# A nanobody against a PqqD family protein

A phenylalanine sits where a helix gives way to a loop in the target, an HPr-rel-A system PqqD family protein from Alphaproteobacteria. Around it lie aliphatic side chains and several charged ones. The binder is a nanobody (VHH) of 114 residues. Every structure and outcome here is a computed prediction, and none rests on a binding measurement.

Target sequence: MPDPAYRAAPPGALRVEPLGEVTAIFDRRSVQTHLVVSPMPEILEAMGTGDCDAATLAARLAARFDLDGAADVGAILNERLGELAAMGLVERA

Starting binder: QVQLVESGGGLVQAGGSLRLSCAASGSISSFIKMGWYRQAPGKQRELVAAIILGELIKYADSVKGRFTLSRDNAKNTVYLQMNSLKPEDTAVYYCNVGRSGEYWGQGTQVTVSS

Predicted starting complex, target first:
């Protein structure tokens, strides 16, 4: 089955503030603050403004991080995208 | 600056076990990569194991099934459990951490006697 595609919150909707290992994400639309850890902030940054599935996301992250040989990257990213969607920070495309 | 404290190296007989530790402190709040490399005399430094983006783990083929990398987030410490050690595992082991792996430990010697 094809992997689901997702779209991140529109530009300007989120304020992202690193606070050590934890990153605070304020969503101006819902007035909610989410506390997340890696890889959540890195995923959101790598998604950009268009539609993105886990395979595309993995390729973008591999361009920035040394992921060659890492196990289960696609499955892990799909799970994290689902969690971000549950927070309202991304949406199913 | 990041400070790294490595421990756990030493001399062990083939078939034995060692556990390496690397405790990181300082401005370590967004460590993307934490792991271990090794360098045997006359060889290039090679990846042994790394945790990337907090949860993606990779191992060199030569250590899969024998070595286990783990992280204690509360202590900002990464551990390398090395089991079923072989003489070819003899090397200096370096802790490697950072957003792109820019910080290195001083190295700890592991020697596996036959």
């Amino acid at each position: 089955m094809p992997d689901p595609a997702y779209r991140a919150a529109p530009p300007g909707a989120l304020r992202v503030e690193p606070l050590g290992e934890v990153t605070a994400i304020f969503d101006r639309r819902s007035v909610q603050t989410h506390l997340v850890v890696s890889p959540m902030p890195e995923i959101l940054e790598a998604m950009g403004t268009g539609d993105c599935d886990a395979a595309t996301l993995a390729a973008r992250l591999a361009a920035r991080f040394d992921l060659d040989g890492a196990a289960d990257v696609g499955a892990i990213l799909n799970e994290r995208l689902g969690e971000l969607a549950a927070m309202g920070l991304v949406e199913r495309a | 600056q990041v400070q790294l404290v490595e421990s756990g190296g030493g001399l062990v007989q083939a078939g034995g076990s060692l556990r390496l530790s690397c405790a990181a402190s300082g401005s370590i709040s967004s460590f993307i990569k934490m792991g271990w490399y090794r360098q045997a005399p006359g060889k290039q430094r090679e990846l042994v194991a790394a945790i990337i983006l907090g949860e993606l783990i990779k191992y060199a083929d030569s250590v899969k099934g024998r070595f286990t990398l783990s992280r204690d987030n509360a202590k900002n410490t990464v551990y390398l459990q090395m089991n079923s050690l072989k003489p070819e595992d003899t090397a200096v082991y370096y802790c490697n951490v950072g957003r792109s792996g820019e910080y290195w430990g001083q190295g700890t010697q592991v020697t596996v006697s036959s």

Numbering runs sequentially along each chain, without an antibody scheme. Each candidate makes one substitution in the template, meaning the best design so far.

## CDR2 and CDR1 contacts

Which better describes the I57D candidate, altered in CDR2: a stronger binder than the template, or a weaker one? Neither; it is predicted to bind about equally well. The binder's Ile57 forms a backbone-to-backbone hydrogen bond with the target's Ala71, and Asp57 keeps it. Since that bond uses no side-chain atoms, it plausibly survives even a switch from hydrophobic to acidic. The binder's Ser29 also settles against the target's Glu21, with no evident benefit.

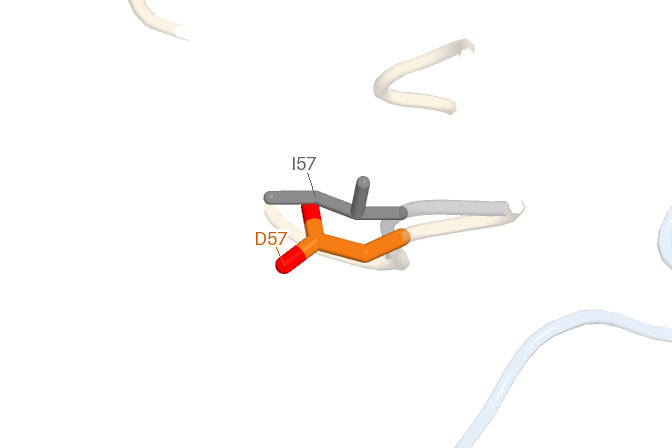
I57D is shown with the old side chain in gray and the new one in orange; target residues are blue in these close-ups, but none is near enough to appear here. In every panel, a dashed line is a polar contact in that particular model; a bond that most other predictions lack is treated as absent in the text.

How does I32L, in CDR1, compare with the template? It probably matches it. The binder's Ile32 rests against the target's Phe65, while Leu32 touches both Phe65 and Glu42. Binder Ser29 again leans on target Glu21. The two isomers offer the ring similar hydrocarbon surfaces, and brushing a charged glutamate apparently adds little.

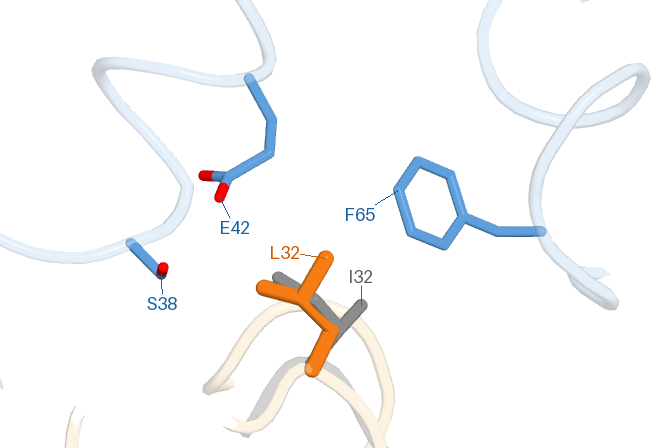
I32L is shown with the target's Ser38, Glu42 and Phe65.

If you tried K58R in CDR2, what would you anticipate for binding? A decline is predicted. The binder's Lys58 forms a salt bridge with the target's Asp66, hydrogen-bonds to the backbone of Asp68 and lies against Ala70. With Arg58, the binder has no reliably modelled position on the target. The charge is preserved, so the trouble may be that arginine's broad, flat tip fits this loop poorly. The template remains the starting design.

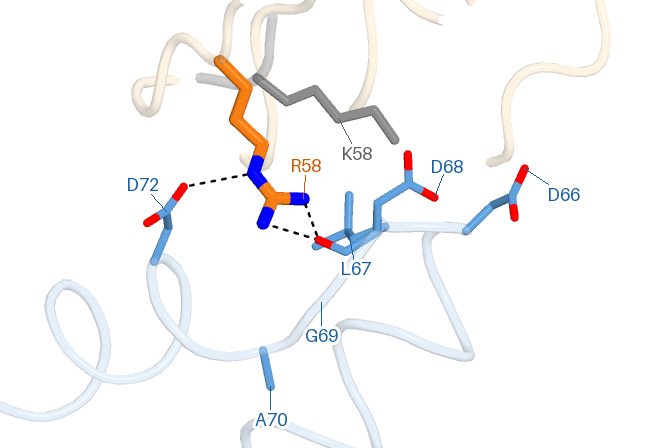
K58R is shown with the target's Asp66, Leu67, Asp68, Gly69, Ala70 and Asp72.

Should L53I, also in CDR2, be considered a downgrade? Yes, and the predicted drop is large. The binder's Leu53 nestles among the target's Glu42, Leu61 and Phe65, whereas the Ile53 candidate finds no convincing placement. Isoleucine is just as hydrophobic but branches closer to the backbone. This suggests that the position depends on leucine's particular shape.

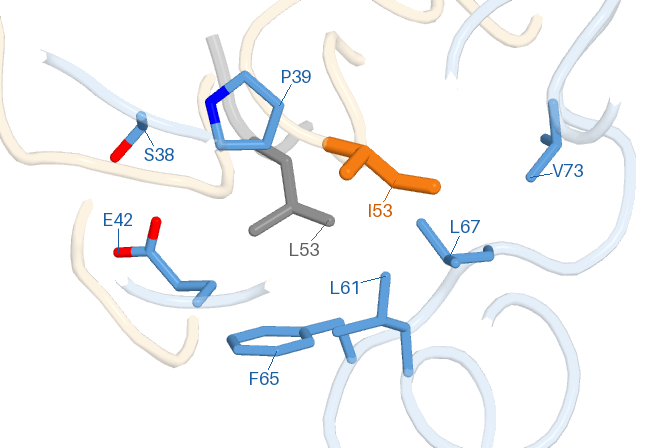
L53I is laid onto the earlier design's pose, with target residues including Glu42, Leu61 and Phe65.

True or false: the CDR2 substitution L56N favors binding relative to the template. False; it is expected to disfavor binding. The binder's Leu56 lies on a hydrophobic patch formed by the target's Leu67, Val73 and Ile76. With Asn56, the arrangement of the complex becomes uncertain. Asparagine has a similar outline, but its amide needs hydrogen-bond partners that these side chains cannot supply, a likely reason for the loss.

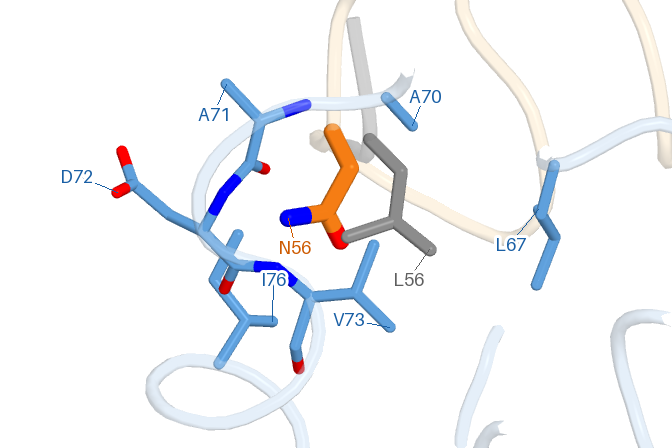
L56N is laid onto the earlier design's pose, with target residues including Leu67, Val73 and Ile76.

## Around CDR1 and the target's Phe65

How does S29Y, in CDR1, alter the way the binder recognises the target? Predicted recognition is essentially unchanged. The binder's Ser29 makes a backbone-to-backbone hydrogen bond with the target's Glu21, and Tyr29 instead lies against Gly20. A polar contact gives way to a packing contact, and the exchange seems roughly even.

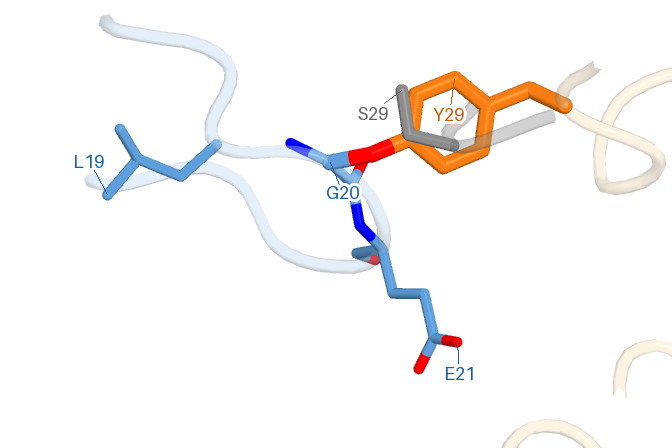
S29Y is shown with the target's Leu19, Gly20 and Glu21.

Is the K33R candidate, another CDR1 change, a stronger or a weaker binder than the template? Neither; its computed binding is about equivalent. The binder's Lys33 has no consistent target contact in this template, while Arg33 reaches a salt bridge with the target's Asp66. Exposed ion pairs compete with water and often yield little, which may explain the lack of gain. The template keeps lysine.

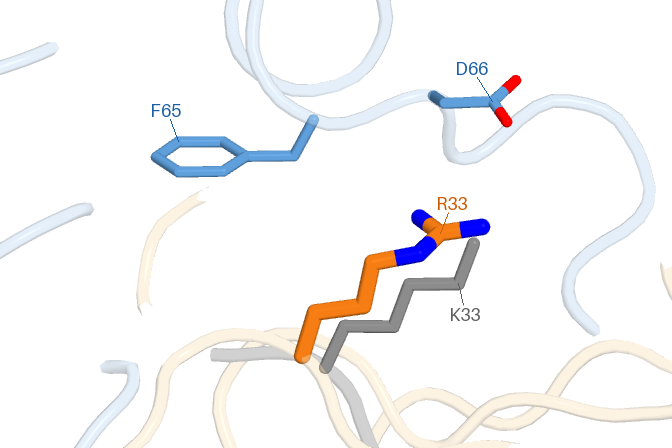
K33R is shown with the target's Phe65 and Asp66.

How does L53R, in CDR2, measure up against the template? It probably underperforms it by a wide margin. The binder's Leu53 fits against the target's Glu42, Leu61 and Phe65, and the Arg53 candidate cannot be placed with confidence. Although arginine could in principle pair with Glu42, it brings a long, charged side chain to a largely hydrophobic spot. Taken with L53I, this suggests that both shape and nonpolar character matter here.

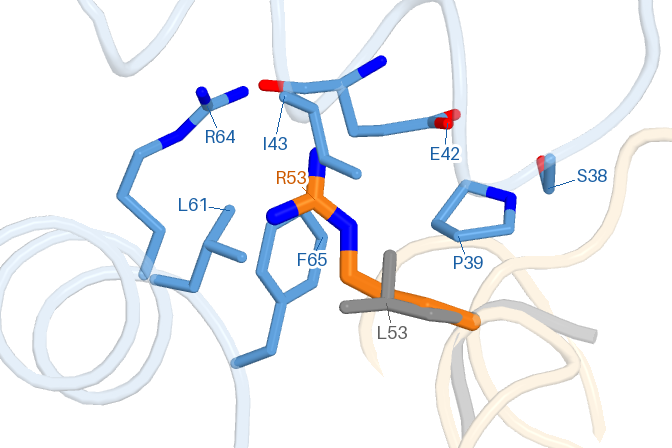
L53R is laid onto the earlier design's pose, with target residues including Glu42, Leu61, Arg64 and Phe65.

What would you expect for binding from S30D in CDR1? A predicted decline. The binder's Ser30 only grazes the target's Gly20, whereas Asp30 sits against Ser38. These contacts do not explain the loss. One possibility is that a negative charge is unwelcome near a surface carrying the target's Glu21 and Glu42.

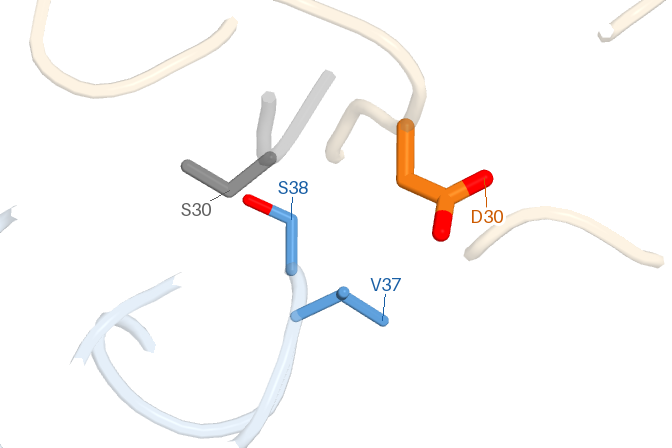
S30D is shown with the target's Val37 and Ser38, with the old binder laid onto the new pose.

## CDR3 and the target's 66–73 loop

Does R99N, in CDR3, count as a downgrade from the template? Yes, it is predicted to be one. The binder's Arg99 has no persistent contact with the target, yet the Asn99 candidate lacks a dependable binding geometry. No lost contact accounts for this. Arginine might support the shape of CDR3 or provide long-range attraction to acidic target residues.

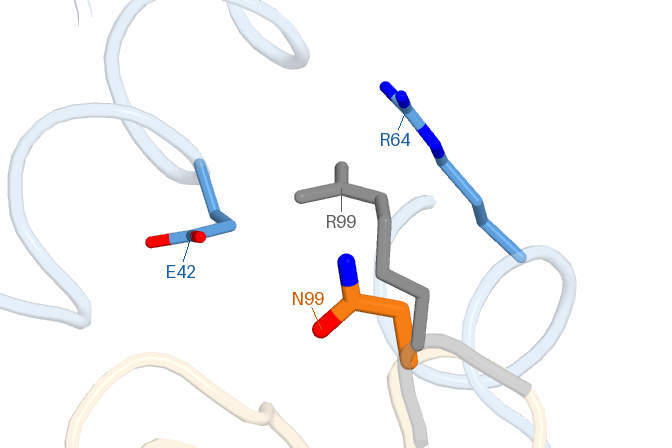
R99N is shown with the target's Glu42 and Arg64.

True or false: K58F, in CDR2, favors binding relative to the template. True, according to the prediction. The binder's Lys58 gives up its salt bridge with the target's Asp66, its hydrogen bond to the Asp68 backbone and its contact with Ala70. Phe58 instead settles among the target's Ala62, Leu67, Ala71 and Val73, and the binder shifts on the surface.

In the new pose, binder Lys33 hydrogen-bonds to the backbone of target Phe65. From the binder's framework, Tyr37 bonds to the backbone of target Asp66 and Leu47 meets target Leu67. Meanwhile binder Leu56 leaves Leu67, and binder Ile57 loses its bond to Ala71. Burying a ring among nonpolar side chains, together with the new contacts, plausibly outweighs these losses, an option the charged arginine did not offer. K58F is carried forward as the template.

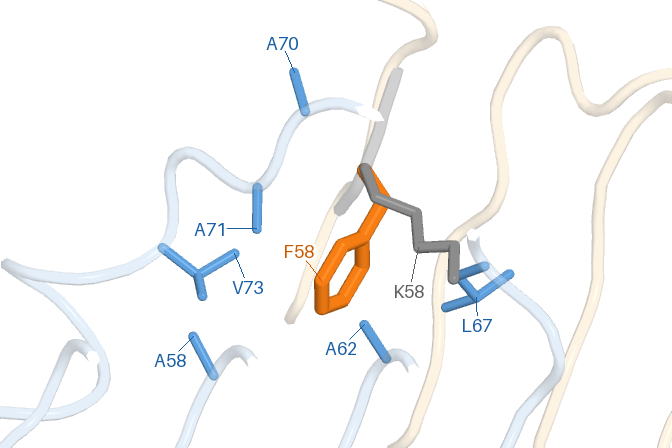
K58F is shown with the target's Ala58, Ala62, Leu67, Ala70, Ala71 and Val73, with the old binder laid onto the new pose.

## CDR1 beside the target's helix

How does I32N, in CDR1, affect recognition of the target? Modelled recognition improves. The binder's Asn32 rests against the target's Phe65 just as Ile32 does, and binder Ile52 gains contact with target Leu61. The cause is not obvious from position 32 itself. A smaller, polar residue may let neighboring CDR2 sit closer, which would fit the neutral result of the equally bulky leucine, though that was tried on the earlier template. The template now carries I32N/K58F.

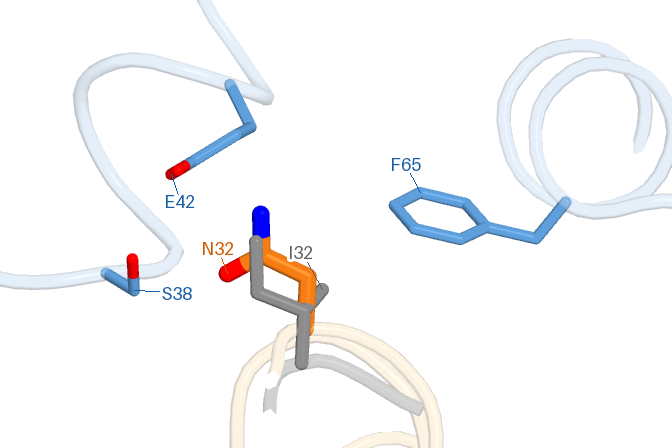
I32N is shown with the target's Ser38, Glu42 and Phe65.

Is the K33A candidate, altered in CDR1, stronger or weaker than this template? It is predicted to be a weaker binder. The binder's Lys33 now lies along the target's Phe65 and hydrogen-bonds to its backbone, while Ala33 hardly reaches it. The bond from binder Tyr37 to the backbone of target Asp66 also disappears. A long side chain with a donor at its tip seems useful here, consistent with arginine being tolerated earlier.

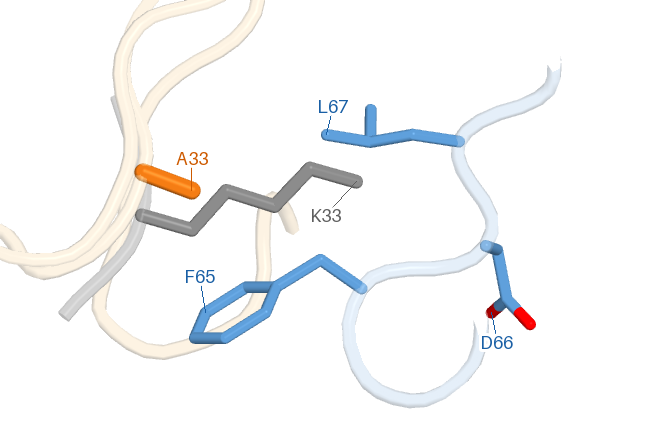
K33A is shown with the target's Phe65, Asp66 and Leu67.

## Along CDR2

How does I57R, in CDR2, compare with the template? It probably performs about the same. The binder's Ile57 only skims the target's Ala71 and Val73, and Arg57 is just as lightly engaged with Asp72 and Val73. With aspartate also neutral in the earlier pose, this side chain appears to contribute little to the interface.

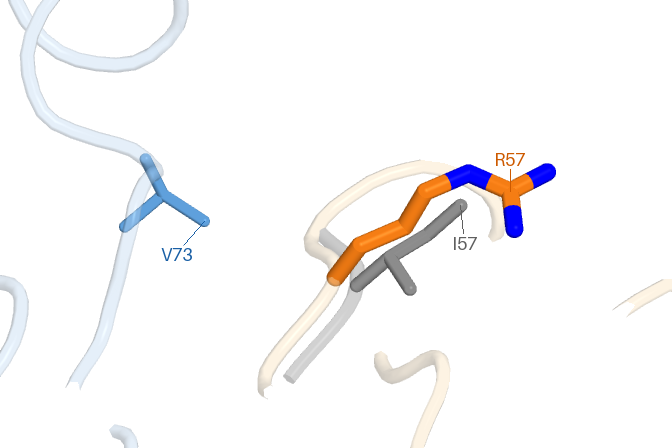
I57R is shown with the target's Val73.

If you tried Y59N in CDR2, what would happen to binding? Essentially no change is expected. The binder's Tyr59 makes only glancing contact with the target's Ala70, while Asn59 forms a backbone-to-backbone hydrogen bond with it. Such a bond at the rim may merely replace one to water. The template keeps tyrosine.

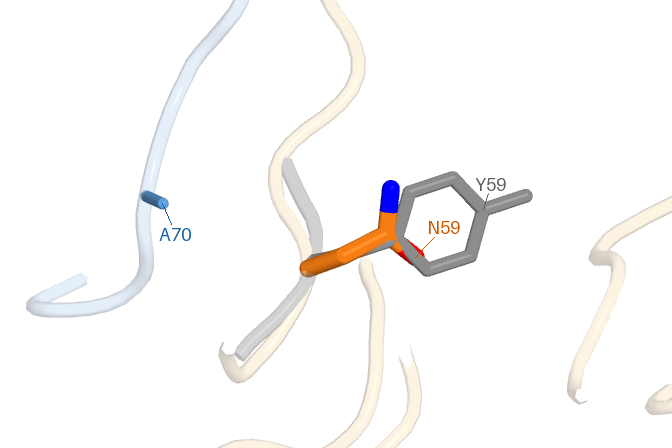
Y59N is shown with the target's Ala70.

Should I52M, in CDR2, be regarded as a downgrade? Yes, a large one by prediction. The binder's Ile52 sits against the target's Leu61, Phe65 and Leu67, and Met52 touches the same residues, so the contacts alone do not explain the drop. Methionine is longer and more flexible, and may fill the space or brace the loop less well than compact, branched isoleucine.

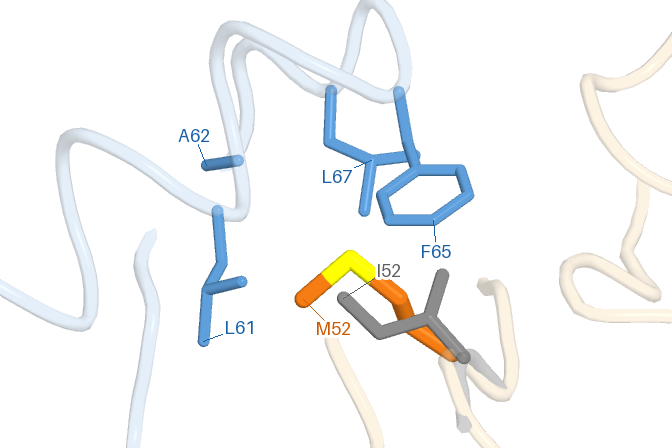
I52M is shown with the target's Leu61, Ala62, Phe65 and Leu67.

## The whole interface

The best design overall is I32N/K58F. It is predicted to bind far better than the starting design, although confidence in its modelled interface is only moderate.

Final binder: QVQLVESGGGLVQAGGSLRLSCAASGSISSFNKMGWYRQAPGKQRELVAAIILGELIFYADSVKGRFTLSRDNAKNTVYLQMNSLKPEDTAVYYCNVGRSGEYWGQGTQVTVSS

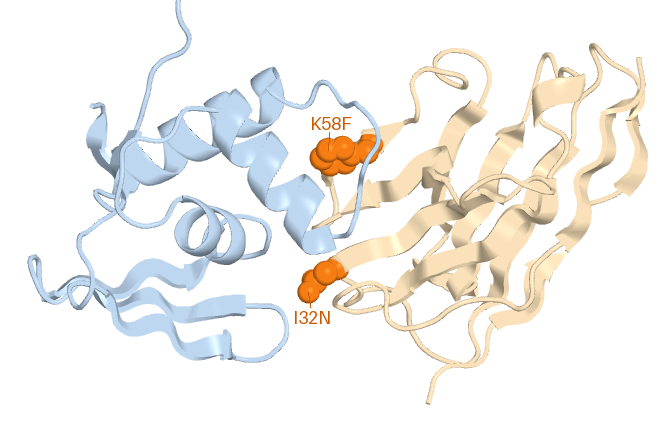
The final complex is shown with the target in pale blue, the binder in pale orange and the side chains that differ from the start as orange spheres.

The predictions favor a well-fitted hydrophobic CDR2. Binder Ile52 covers the target's Leu61, Phe65 and Leu67, while binder Leu53 meets Pro39, Glu42 and Phe65. Binder Leu56 lies on the target's Val73 and Leu77, and the aromatic binder Phe58 on Ala62, Leu67 and Ala71. The binder's Leu47 and Ala50 also contact target Leu67.

Around this core, the predictions favor a small polar asparagine at binder position 32 and a long hydrogen-bond donor at 33, both beside target Phe65. Binder Tyr37 bonds to the backbone of target Asp66, and binder Glu55 pairs with target Arg80, though neither was varied. Binder positions 29, 57 and 59 tolerate the changes tried.

The predictions argue against reshaping binder positions 52 and 53, even conservatively, and against arginine at 53 or 58 or asparagine at 56. They also disfavor aspartate at 30, shortening Lys33 and replacing Arg99 with asparagine. On this target, they reward a close nonpolar fit more than an added salt bridge or a hydrogen bond at the rim.